**Supplementary Note: Sequence variants of a two-helix minibinder against a non-specific serine/threonine protein kinase**

The target was a non-specific serine/threonine protein kinase from Euteleostomi; the sequence used may be one domain of it. The binder was a 63-residue minibinder.

Target sequence: ELNKRQTQKDLEHAMLLRQHESMQELEFRHLSTIQKMRCELIRLQHQTELTNQLEYNKRRERELRRKHVMEVRQQPKSLKSKELQIKKQFQDTCKIQTRQYKALRNHLLETTPKSEHKAVLKRLKEEQTRKLAILAEQYDHSINEMLSTQAVRILDWGGSSSGVSGAAFLNLGPFKNFPASNWGVLAVEAHPS

Starting design: MSDKQRDLLELFERIFGRQIKYKLDQYVNLGPDDPELREELVERIYDILEDFEWMVELVLDDD

Structure prediction before any mutation:
Amino acid sequence: ELNKRQTQKDLEHAMLLRQHESMQELEFRHLSTIQKMRCELIRLQHQTELTNQLEYNKRRERELRRKHVMEVRQQPKSLKSKELQIKKQFQDTCKIQTRQYKALRNHLLETTPKSEHKAVLKRLKEEQTRKLAILAEQYDHSINEMLSTQAVRILDWGGSSSGVSGAAFLNLGPFKNFPASNWGVLAVEAHPS
Amino acid sequence: MSDKQRDLLELFERIFGRQIKYKLDQYVNLGPDDPELREELVERIYDILEDFEWMVELVLDDD
Repeated sequence: ELNKRQTQKDLEHAMLLRQHESMQELEFRHLSTIQKMRCELIRLQHQTELTNQLEYNKRRERELRRKHVMEVRQQPKSLKSKELQIKKQFQDTCKIQTRQYKALRNHLLETTPKSEHKAVLKRLKEEQTRKLAILAEQYDHSINEMLSTQAVRILDWGGSSSGVSGAAFLNLGPFKNFPASNWGVLAVEAHPS
Repeated sequence: MSDKQRDLLELFERIFGRQIKYKLDQYVNLGPDDPELREELVERIYDILEDFEWMVELVLDDD
């Protein structure tokens, strides 16, 4: 009997280890994505700093462009404020939703039989996941709408200033100097296992 | 972990990855003449990464 109980516990332990390994793989993939993005940022910072040394001699030739850059500069303070407001609203709404979820979860665990707890928790977690997905999509929409407004103002400058439509994009304009292949690499690494 | 949770985490990856890509583009092409804006962009990228980590924790949180 003691050996039978020990064998059953060994089997249960092996099953839990397999479940744990599956969850660890997903968590590792997300952490690996974060680390890749952090490493890319560090690499690009170093690359930019080296480029800055080479640009020192060109600084003296930029006096006329300084006036042009001042006209092209948007109001980054206004855009930063909107971005922070959208982020704060999203985070606060997620916190409220999570607080309500935990309160309901605790209430249902106290008022339902233990035999129903597994089903109740599963249903509650699925509903919370659905609500968080809706909030995430609303947040994404708000951010993209804000960025689209910025792109429109840049294009308006290009339409009224000679050569500036492409040049305004180039002056603020990360996309010309950033190879398209880097965007594909970042998107691919975030998607494939 | 459910398929719905996996889908949600993949949605977060796309959302925050897109935001990071946009800021990273601005950083790379900003040039040397505005160090305050460059440091602000770096700070915003790290904030986005922290938000992503926080969202992952929300999805995986049982307690």

The structures and the binding effects reported here, though plausible, were all computed, and none was measured. All swaps were made in the binder.

The site lay mostly on target helices that offered greasy patches among many charges. In the starting model, Leu8, Leu11, Phe12 and Ile15 of binder helix 1 lined target residues Thr129 to Asp140, and Arg18 paired with target Asp140. From helix 2, Glu40 and Asp51 paired with target Lys80 and Lys87, while Trp54 and Met55 lay against target Phe90, Gln91, Cys94 and Lys95. Each variant below was compared with the template, the best design at that point.

1. Leu11Phe and Lys21Arg were both in helix 1. Leu11 had touched target Ala133; Lys21 had no lasting contact. The Leu11Phe/Lys21Arg variant showed poorer predicted binding, and the template was kept. Phe11 reached target Ala136, Glu137 and Asp140, and Arg21 reached target Leu170, but the pose moved and Leu24 and Leu49 lost contacts. The larger Phe ring may have forced that shift.

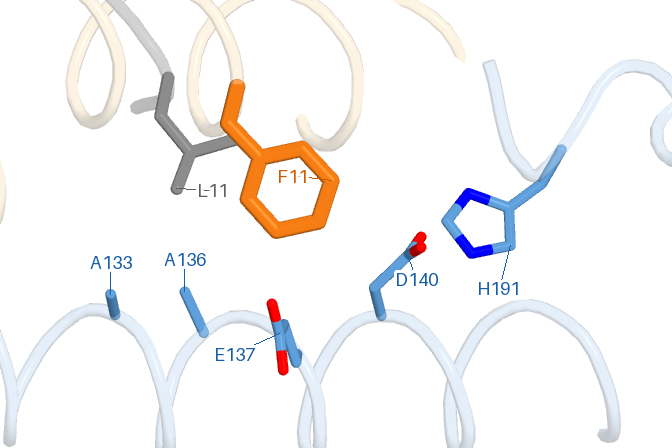
Close-up of Leu11Phe, with the old side chain gray, the new one orange and target residues, including Ala136, Glu137 and Asp140, blue. Only one of the repeated predictions is pictured each time, with dashes for its possible hydrogen bonds; a bond that most other predictions lack is treated as absent in the text.

2. Gln5Met and Gln19Glu fell in helix 1, Met55Pro in helix 2. Gln5 had rested on target Lys125, Gln19 had hydrogen-bonded to target Tyr139, and Met55 had packed against target Phe90 and Cys94. With these swaps adopted, the target was predicted to be held far more weakly; the template stayed. The model could not place the binder reliably, so no new contacts could be read. Proline tends to disrupt helices, a possible cause, though the three swaps were not separated.

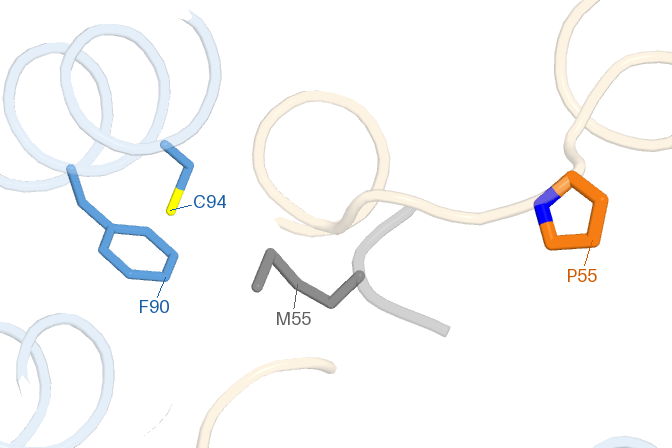
Close-up of Met55Pro, the variant laid onto the earlier design's pose, with target Phe90 and Cys94.

3. Ile15Met was in helix 1, Arg44Ala and Leu58Asn in helix 2. Ile15 had packed against target Ala136, Tyr139 and Asp140, and Leu58 against target Thr98; Arg44 had no steady partner. With all three present, the binder's hold was predicted to loosen greatly, and the template was retained. Again the docked position was unreliable. Asn58 put a polar group where a greasy one had sat, which may have contributed.

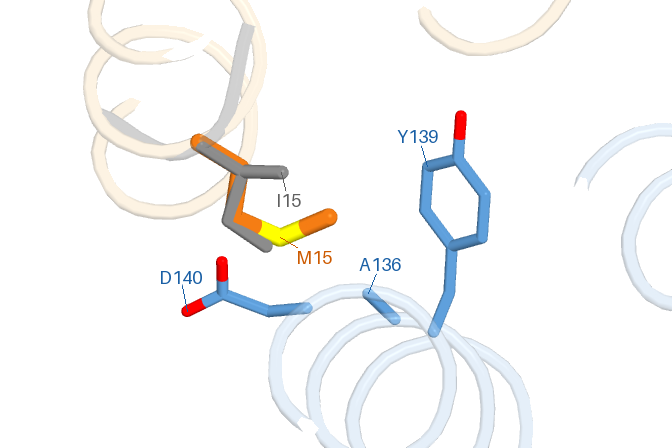
Close-up of Ile15Met, the variant laid onto the earlier design's pose, with target Ala136, Tyr139 and Asp140.

4. Ile20Leu and Lys21Tyr were in helix 1, Glu53Gln in helix 2. Ile20 had only grazed target Met37, Lys21 had touched nothing steadily, and Glu53 had packed on target Ile34 and paired with target Arg38. The variant showed essentially unchanged predicted binding, so the template stood. Leu20 and Gln53 made no lasting contacts, and Tyr21 came only near target Gly158. Neutral Gln cannot form the charge pair with Arg38, but the prediction suggests that pair mattered little.

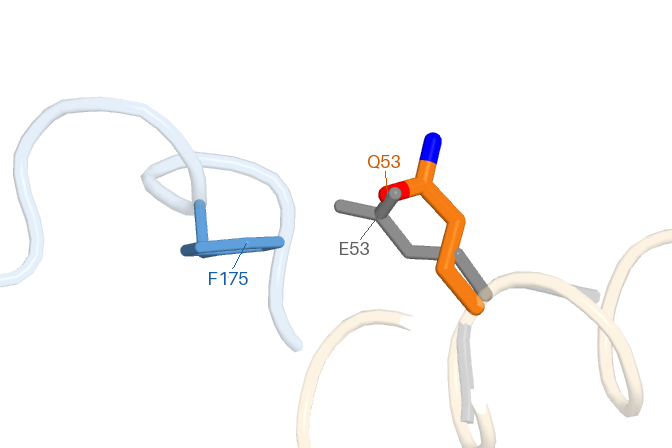
Close-up of Glu53Gln, the old binder laid onto the new pose, with target Phe175.

5. Phe52Leu and Met55Ile were both in helix 2. Phe52 had packed on target Ile34, and Met55 on target Phe90 and Cys94. With the pair adopted, the target was predicted to be held more tightly, and this variant became the template. Leu52 made no steady contact and Ile55 kept only Phe90, but the pose moved: Leu11 gained target Ala136 and Glu137, and Phe12 gained target Phe90. These added greasy contacts may explain the gain, which cannot be assigned to either swap.

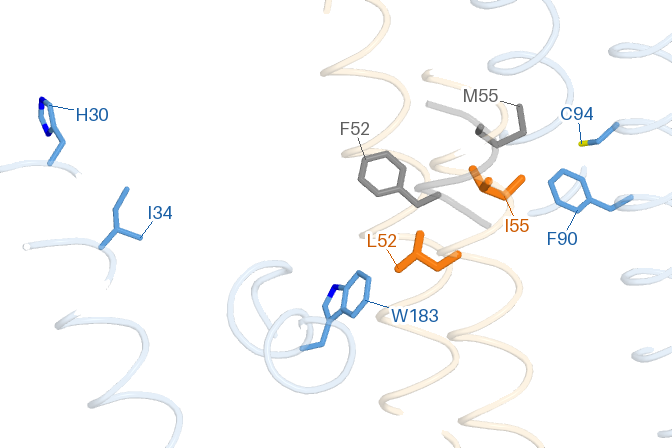
Close-up of Met55Ile and Phe52Leu, with target Ile34, Phe90 and Cys94 among the residues drawn.

6. Leu37Met and Asp51Gly were in helix 2. Leu37 had packed on target Val72; Asp51 had paired with target Lys87 and hydrogen-bonded to target Gln91. With both present, the binder's hold was predicted to loosen, and the template was kept. Neither new residue held a steady contact in the shifted pose. Losing the greasy contact of Leu37 may have contributed, but the two effects were not separated.

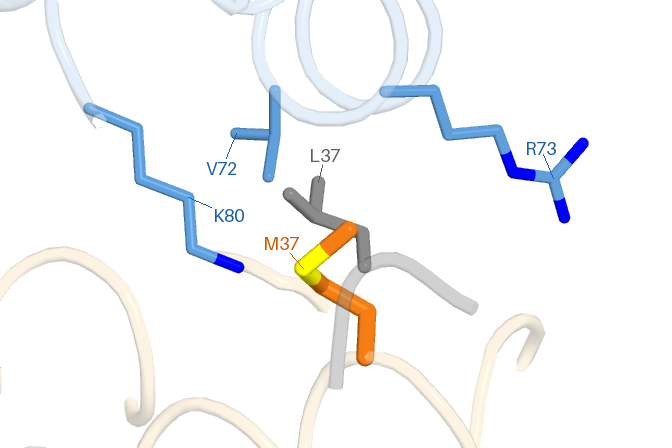
Close-up of Leu37Met, with target Val72, Arg73 and Lys80.

7. Leu30Ser lay at the end of helix 1 and Asp51Trp in helix 2. Leu30 had merely brushed target Val69, whereas Asp51 held target Lys87 and Gln91. The variant showed far poorer predicted binding and was not carried forward. Its placement was too uncertain to give contacts. Trp is bulky and uncharged where a small acid had sat, a plausible but unisolated cause.

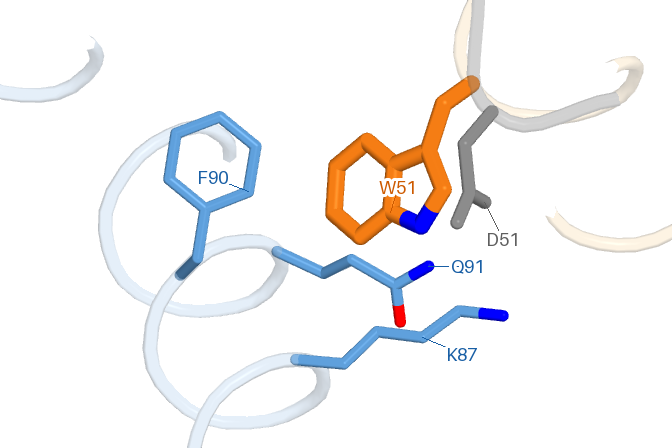
Close-up of Asp51Trp, the variant laid onto the earlier design's pose, with target Lys87, Phe90 and Gln91.

8. Leu11Ala was in helix 1, Leu58Phe in helix 2 and Asp61Ser in the C-terminal loop. Leu11 had packed on target Ala136 and Glu137, and Leu58 on target Thr98; Asp61 had paired with target Lys102, and its backbone had hydrogen-bonded to target Lys125. With the three adopted, the target was predicted to be held far more weakly, and the template remained. No dependable pose emerged. Ser61 cannot supply the lost negative charge, which may be part of the reason.

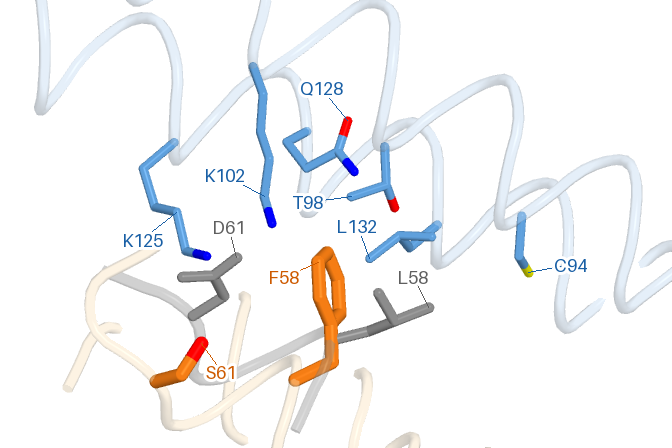
Close-up of Leu58Phe and Asp61Ser, the variant laid onto the earlier design's pose, with target Thr98, Lys102 and Lys125 among the residues drawn.

9. Leu11Thr was in helix 1 and Asp51Ser in helix 2. Leu11 had packed on target Ala136 and Glu137, and Asp51 had held target Lys87 and Gln91. With both present, the binder's hold was predicted to stay about the same; the template did not change. Thr11 only skimmed Ala136, and Ile55 lost target Phe90, but Ser51 hydrogen-bonded to both Lys87 and Gln91. Its small polar side chain may have partly replaced the acid.

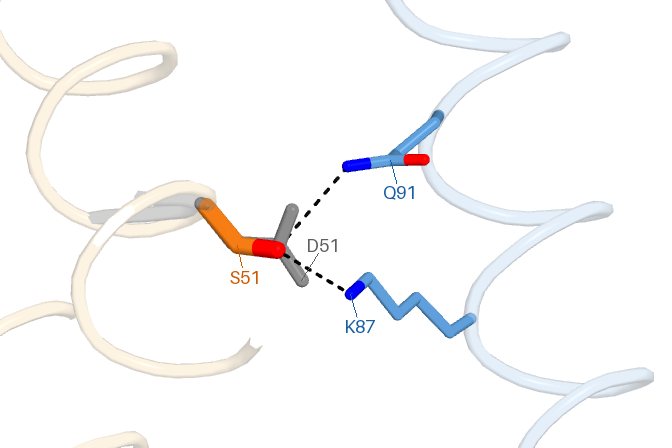
Close-up of Asp51Ser, the old binder laid onto the new pose, with target Lys87 and Gln91.

10. Leu8Ala was in helix 1 and Leu52His in helix 2. Leu8 had packed on target Thr129, Leu132 and Ala133; Leu52 had no steady contact. The variant showed far poorer predicted binding, leaving the template in place. The model settled on no trustworthy position. Ala is too small to fill the space of Leu, so lost greasy contact at position 8 is a likely contributor.

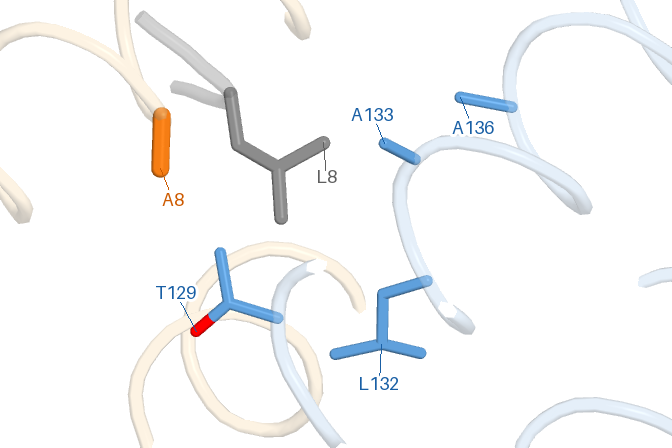
Close-up of Leu8Ala, the variant laid onto the earlier design's pose, with target Thr129, Leu132, Ala133 and Ala136.

11. Ile15Val and Ile20Thr were in helix 1, Glu40Lys in helix 2. Ile15 had packed on target Ala136, Tyr139 and Asp140, Ile20 on target Trp183, and Glu40 had paired with target Lys80. With these swaps adopted, the target was predicted to be held far more weakly, and the template was kept. The new contacts could not be read with confidence. Lys40 would have set like charge against Lys80, a possible reason among three untangled changes.

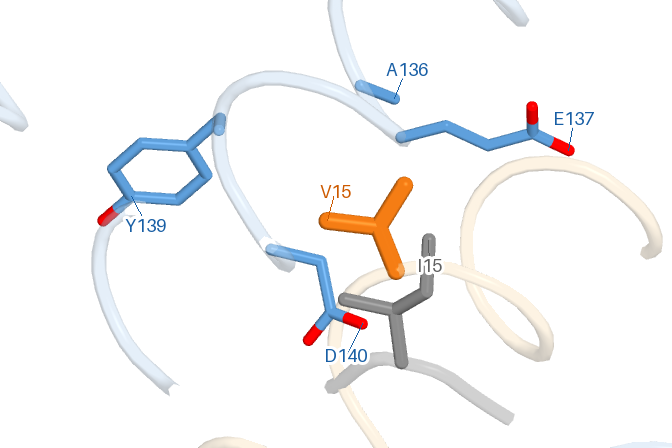
Close-up of Ile15Val, with target Ala136, Glu137, Tyr139 and Asp140.

12. Gln5Arg, Phe16Tyr and Leu30Gln were all in helix 1. Gln5 had lightly met target Lys125 and Thr129, Phe16 had packed on target Tyr139, and Leu30 had grazed target Val69. With all three present, the binder's hold was predicted to be nearly unchanged, and the template stayed. Arg5 packed on Lys125 and Thr129 despite its like charge, Tyr16 kept Tyr139, and Gln30 came only near target His68. Tyr preserves the aromatic ring of Phe, which may be why position 16 tolerated it.

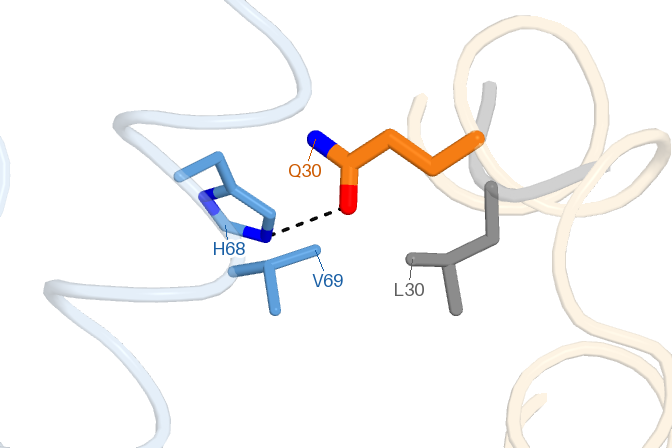
Close-up of Leu30Gln, with target His68 and Val69.

13. Glu13Arg and Leu24Ala were in helix 1, Glu57Gly in helix 2. Glu13 had only brushed target Trp183; Leu24 and Glu57 had no steady contacts. The variant showed better predicted binding and became the template. The pose shifted, yet none of the new residues made a lasting contact. The contacts therefore do not explain the gain.

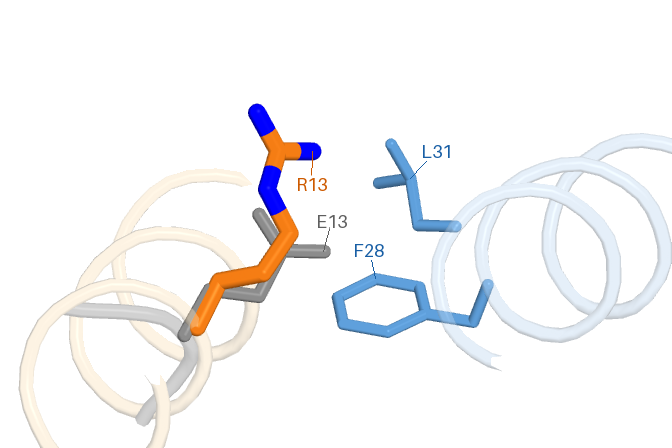
Close-up of Glu13Arg, the old binder laid onto the new pose, with target Phe28 and Leu31.

14. Leu11Lys was in helix 1, Pro32Phe in the loop between helices and Glu40Gln in helix 2. Leu11 had packed on target Ala136 and Glu137, Pro32 had grazed target Arg65, and Glu40 had paired with target Lys80. With the three adopted, the target was predicted to be held about equally tightly, and the template was unchanged. Lys11 kept its packing and paired with Glu137, Phe32 skimmed target Val69, and Gln40 lost its charge pair. Arg44 gained a pair with target Glu83; such new charge pairs may have offset the loss.

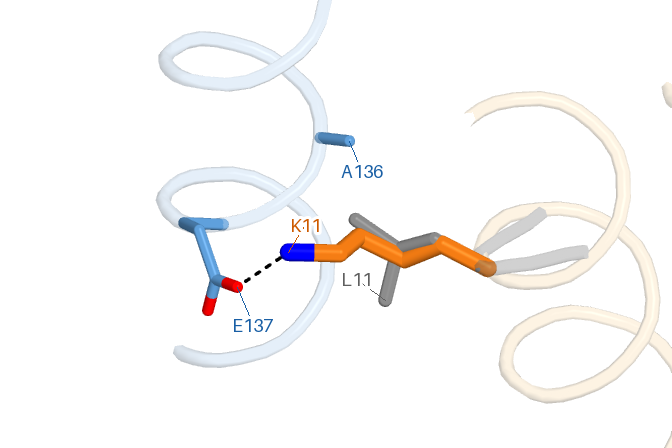
Close-up of Leu11Lys, the old binder laid onto the new pose, with target Ala136 and Glu137.

15. Tyr27Thr was in helix 1 and Glu40Tyr in helix 2. Tyr27 had barely met target His46, while Glu40 had paired with target Lys80. With both present, the binder's hold was predicted to loosen greatly, and the template was kept. Thr27 touched nothing steadily, Tyr40 packed on Lys80, and the binder took a different pose. Gln40 had also lost the charge pair without a clear penalty, so that loss alone does not explain the drop.

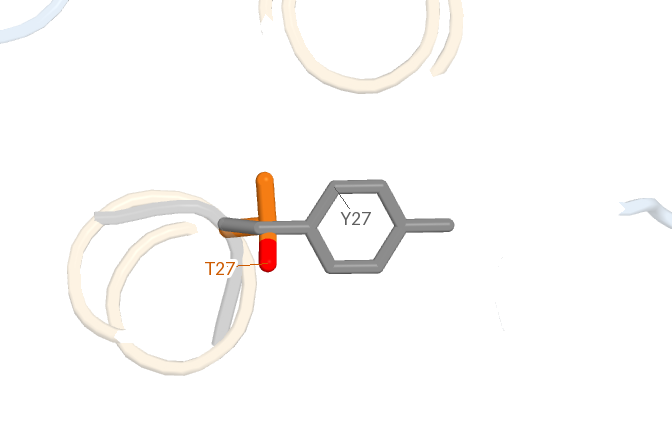
Close-up of Tyr27Thr, the old binder laid onto the new pose, with no target residue close enough to be drawn.

16. Asp47Glu and Asp51Gly were in helix 2. Asp47 had lain near target Lys87 without firm contact; Asp51 had paired with Lys87 and hydrogen-bonded to target Gln91. The variant showed nearly unchanged predicted binding, and the template remained. Glu47 stayed loosely near Lys87 and Gly51 only neared Gln91, but Leu49 gained target Phe175 and Trp183. That greasy contact may have compensated for the missing acid.

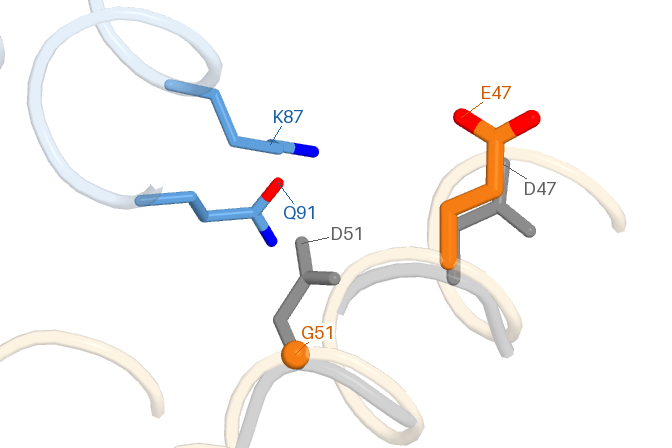
Close-up of Asp51Gly and Asp47Glu, the old binder laid onto the new pose, with target Lys87 and Gln91.

17. Leu9Gln and Tyr27Asp were in helix 1, Leu60Phe in helix 2. Leu9 had no steady contact, Tyr27 had grazed target His46, and Leu60 had grazed target Lys125. With these swaps adopted, the target was predicted to be held far more weakly, and the template was retained. No reliable pose was found. The old contacts were too slight to account for so large a drop.

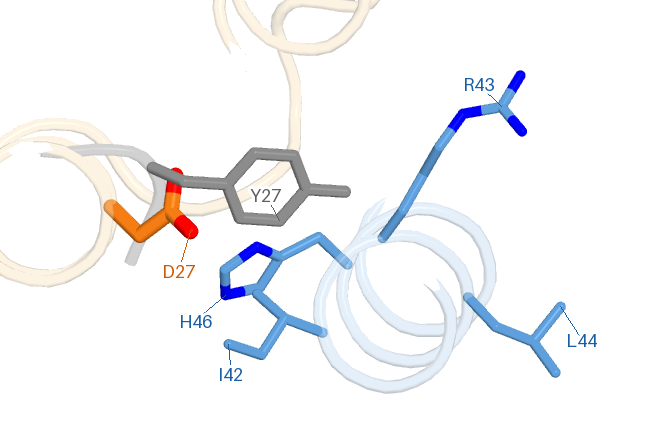
Close-up of Tyr27Asp, the variant laid onto the earlier design's pose, with target Ile42, Arg43, Leu44 and His46.

18. Gln19Leu, Tyr22His and Tyr27Leu were all in helix 1. Gln19 had hydrogen-bonded to target Tyr139 and packed on target Ile143, Tyr22 had packed on target Leu147, and Tyr27 had grazed target His46. With all three present, the binder's hold was predicted to tighten, and this variant became the template. Leu19 kept Ile143, His22 kept Leu147 and hydrogen-bonded to target Gln150, and Leu27 had no steady contact. His can both pack and hydrogen-bond, which may have helped.

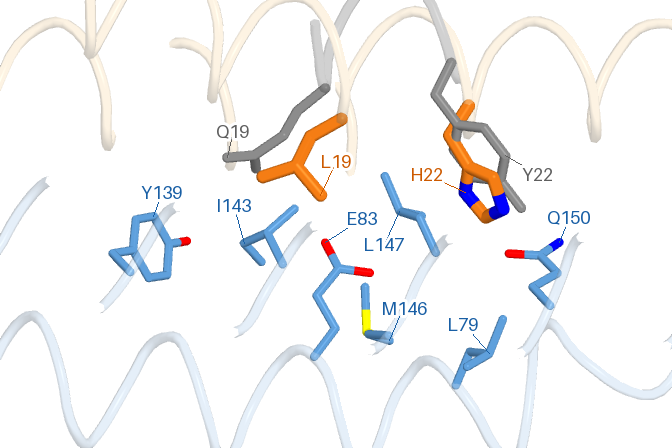
Close-up of Tyr22His and Gln19Leu, with target Tyr139, Ile143, Leu147 and Gln150 among the residues drawn.

This last template was the best design overall, and its binding was predicted to be far better than that of the start. It carried Glu13Arg, Gln19Leu, Tyr22His, Leu24Ala, Tyr27Leu, Phe52Leu, Met55Ile and Glu57Gly.

Final design: MSDKQRDLLELFRRIFGRLIKHKADQLVNLGPDDPELREELVERIYDILEDLEWIVGLVLDDD

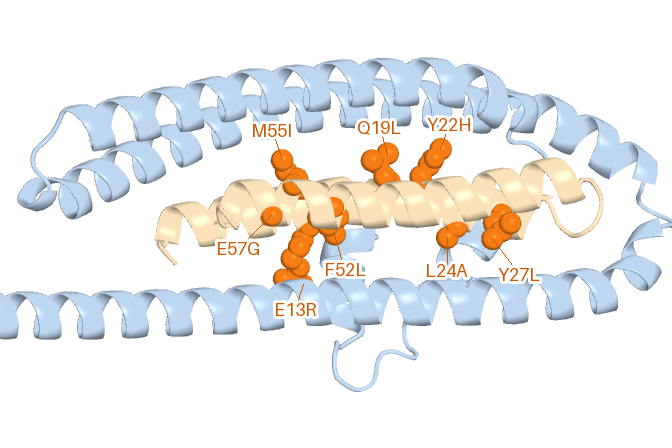
The whole final complex, with the target pale blue, the binder pale orange and the side chains that differ from the start shown as orange spheres.

For this target, the predictions favored a greasy face on helix 1. Leu8, Phe12, Ile15 and Phe16 met the target stretch from Leu132 to Asp140, with Leu19 and His22 extending it to Ile143, Leu147 and Gln150. Ala at position 8, and Met or Val at 15, appeared only in much weaker variants, always with other swaps. Position 11 was more forgiving: Thr and Lys passed in company, while Phe and Ala appeared in weaker variants.

On helix 2, the predictions favored Ile at position 55 against target Phe90, beside Trp54, and disfavored sets containing proline there. Acids at 40 and 51 suited target Lys80 and Lys87. Neither was strictly required, since Gln40 and Ser51 were tolerated and Gly51 gave mixed results, but Lys or Tyr at 40 and Trp at 51 came only with large losses. An acid at 61 also looked worth keeping near target Lys102 and Lys125. Because nearly every lesson comes from combined swaps, each is best treated as a starting hypothesis for single-swap tests.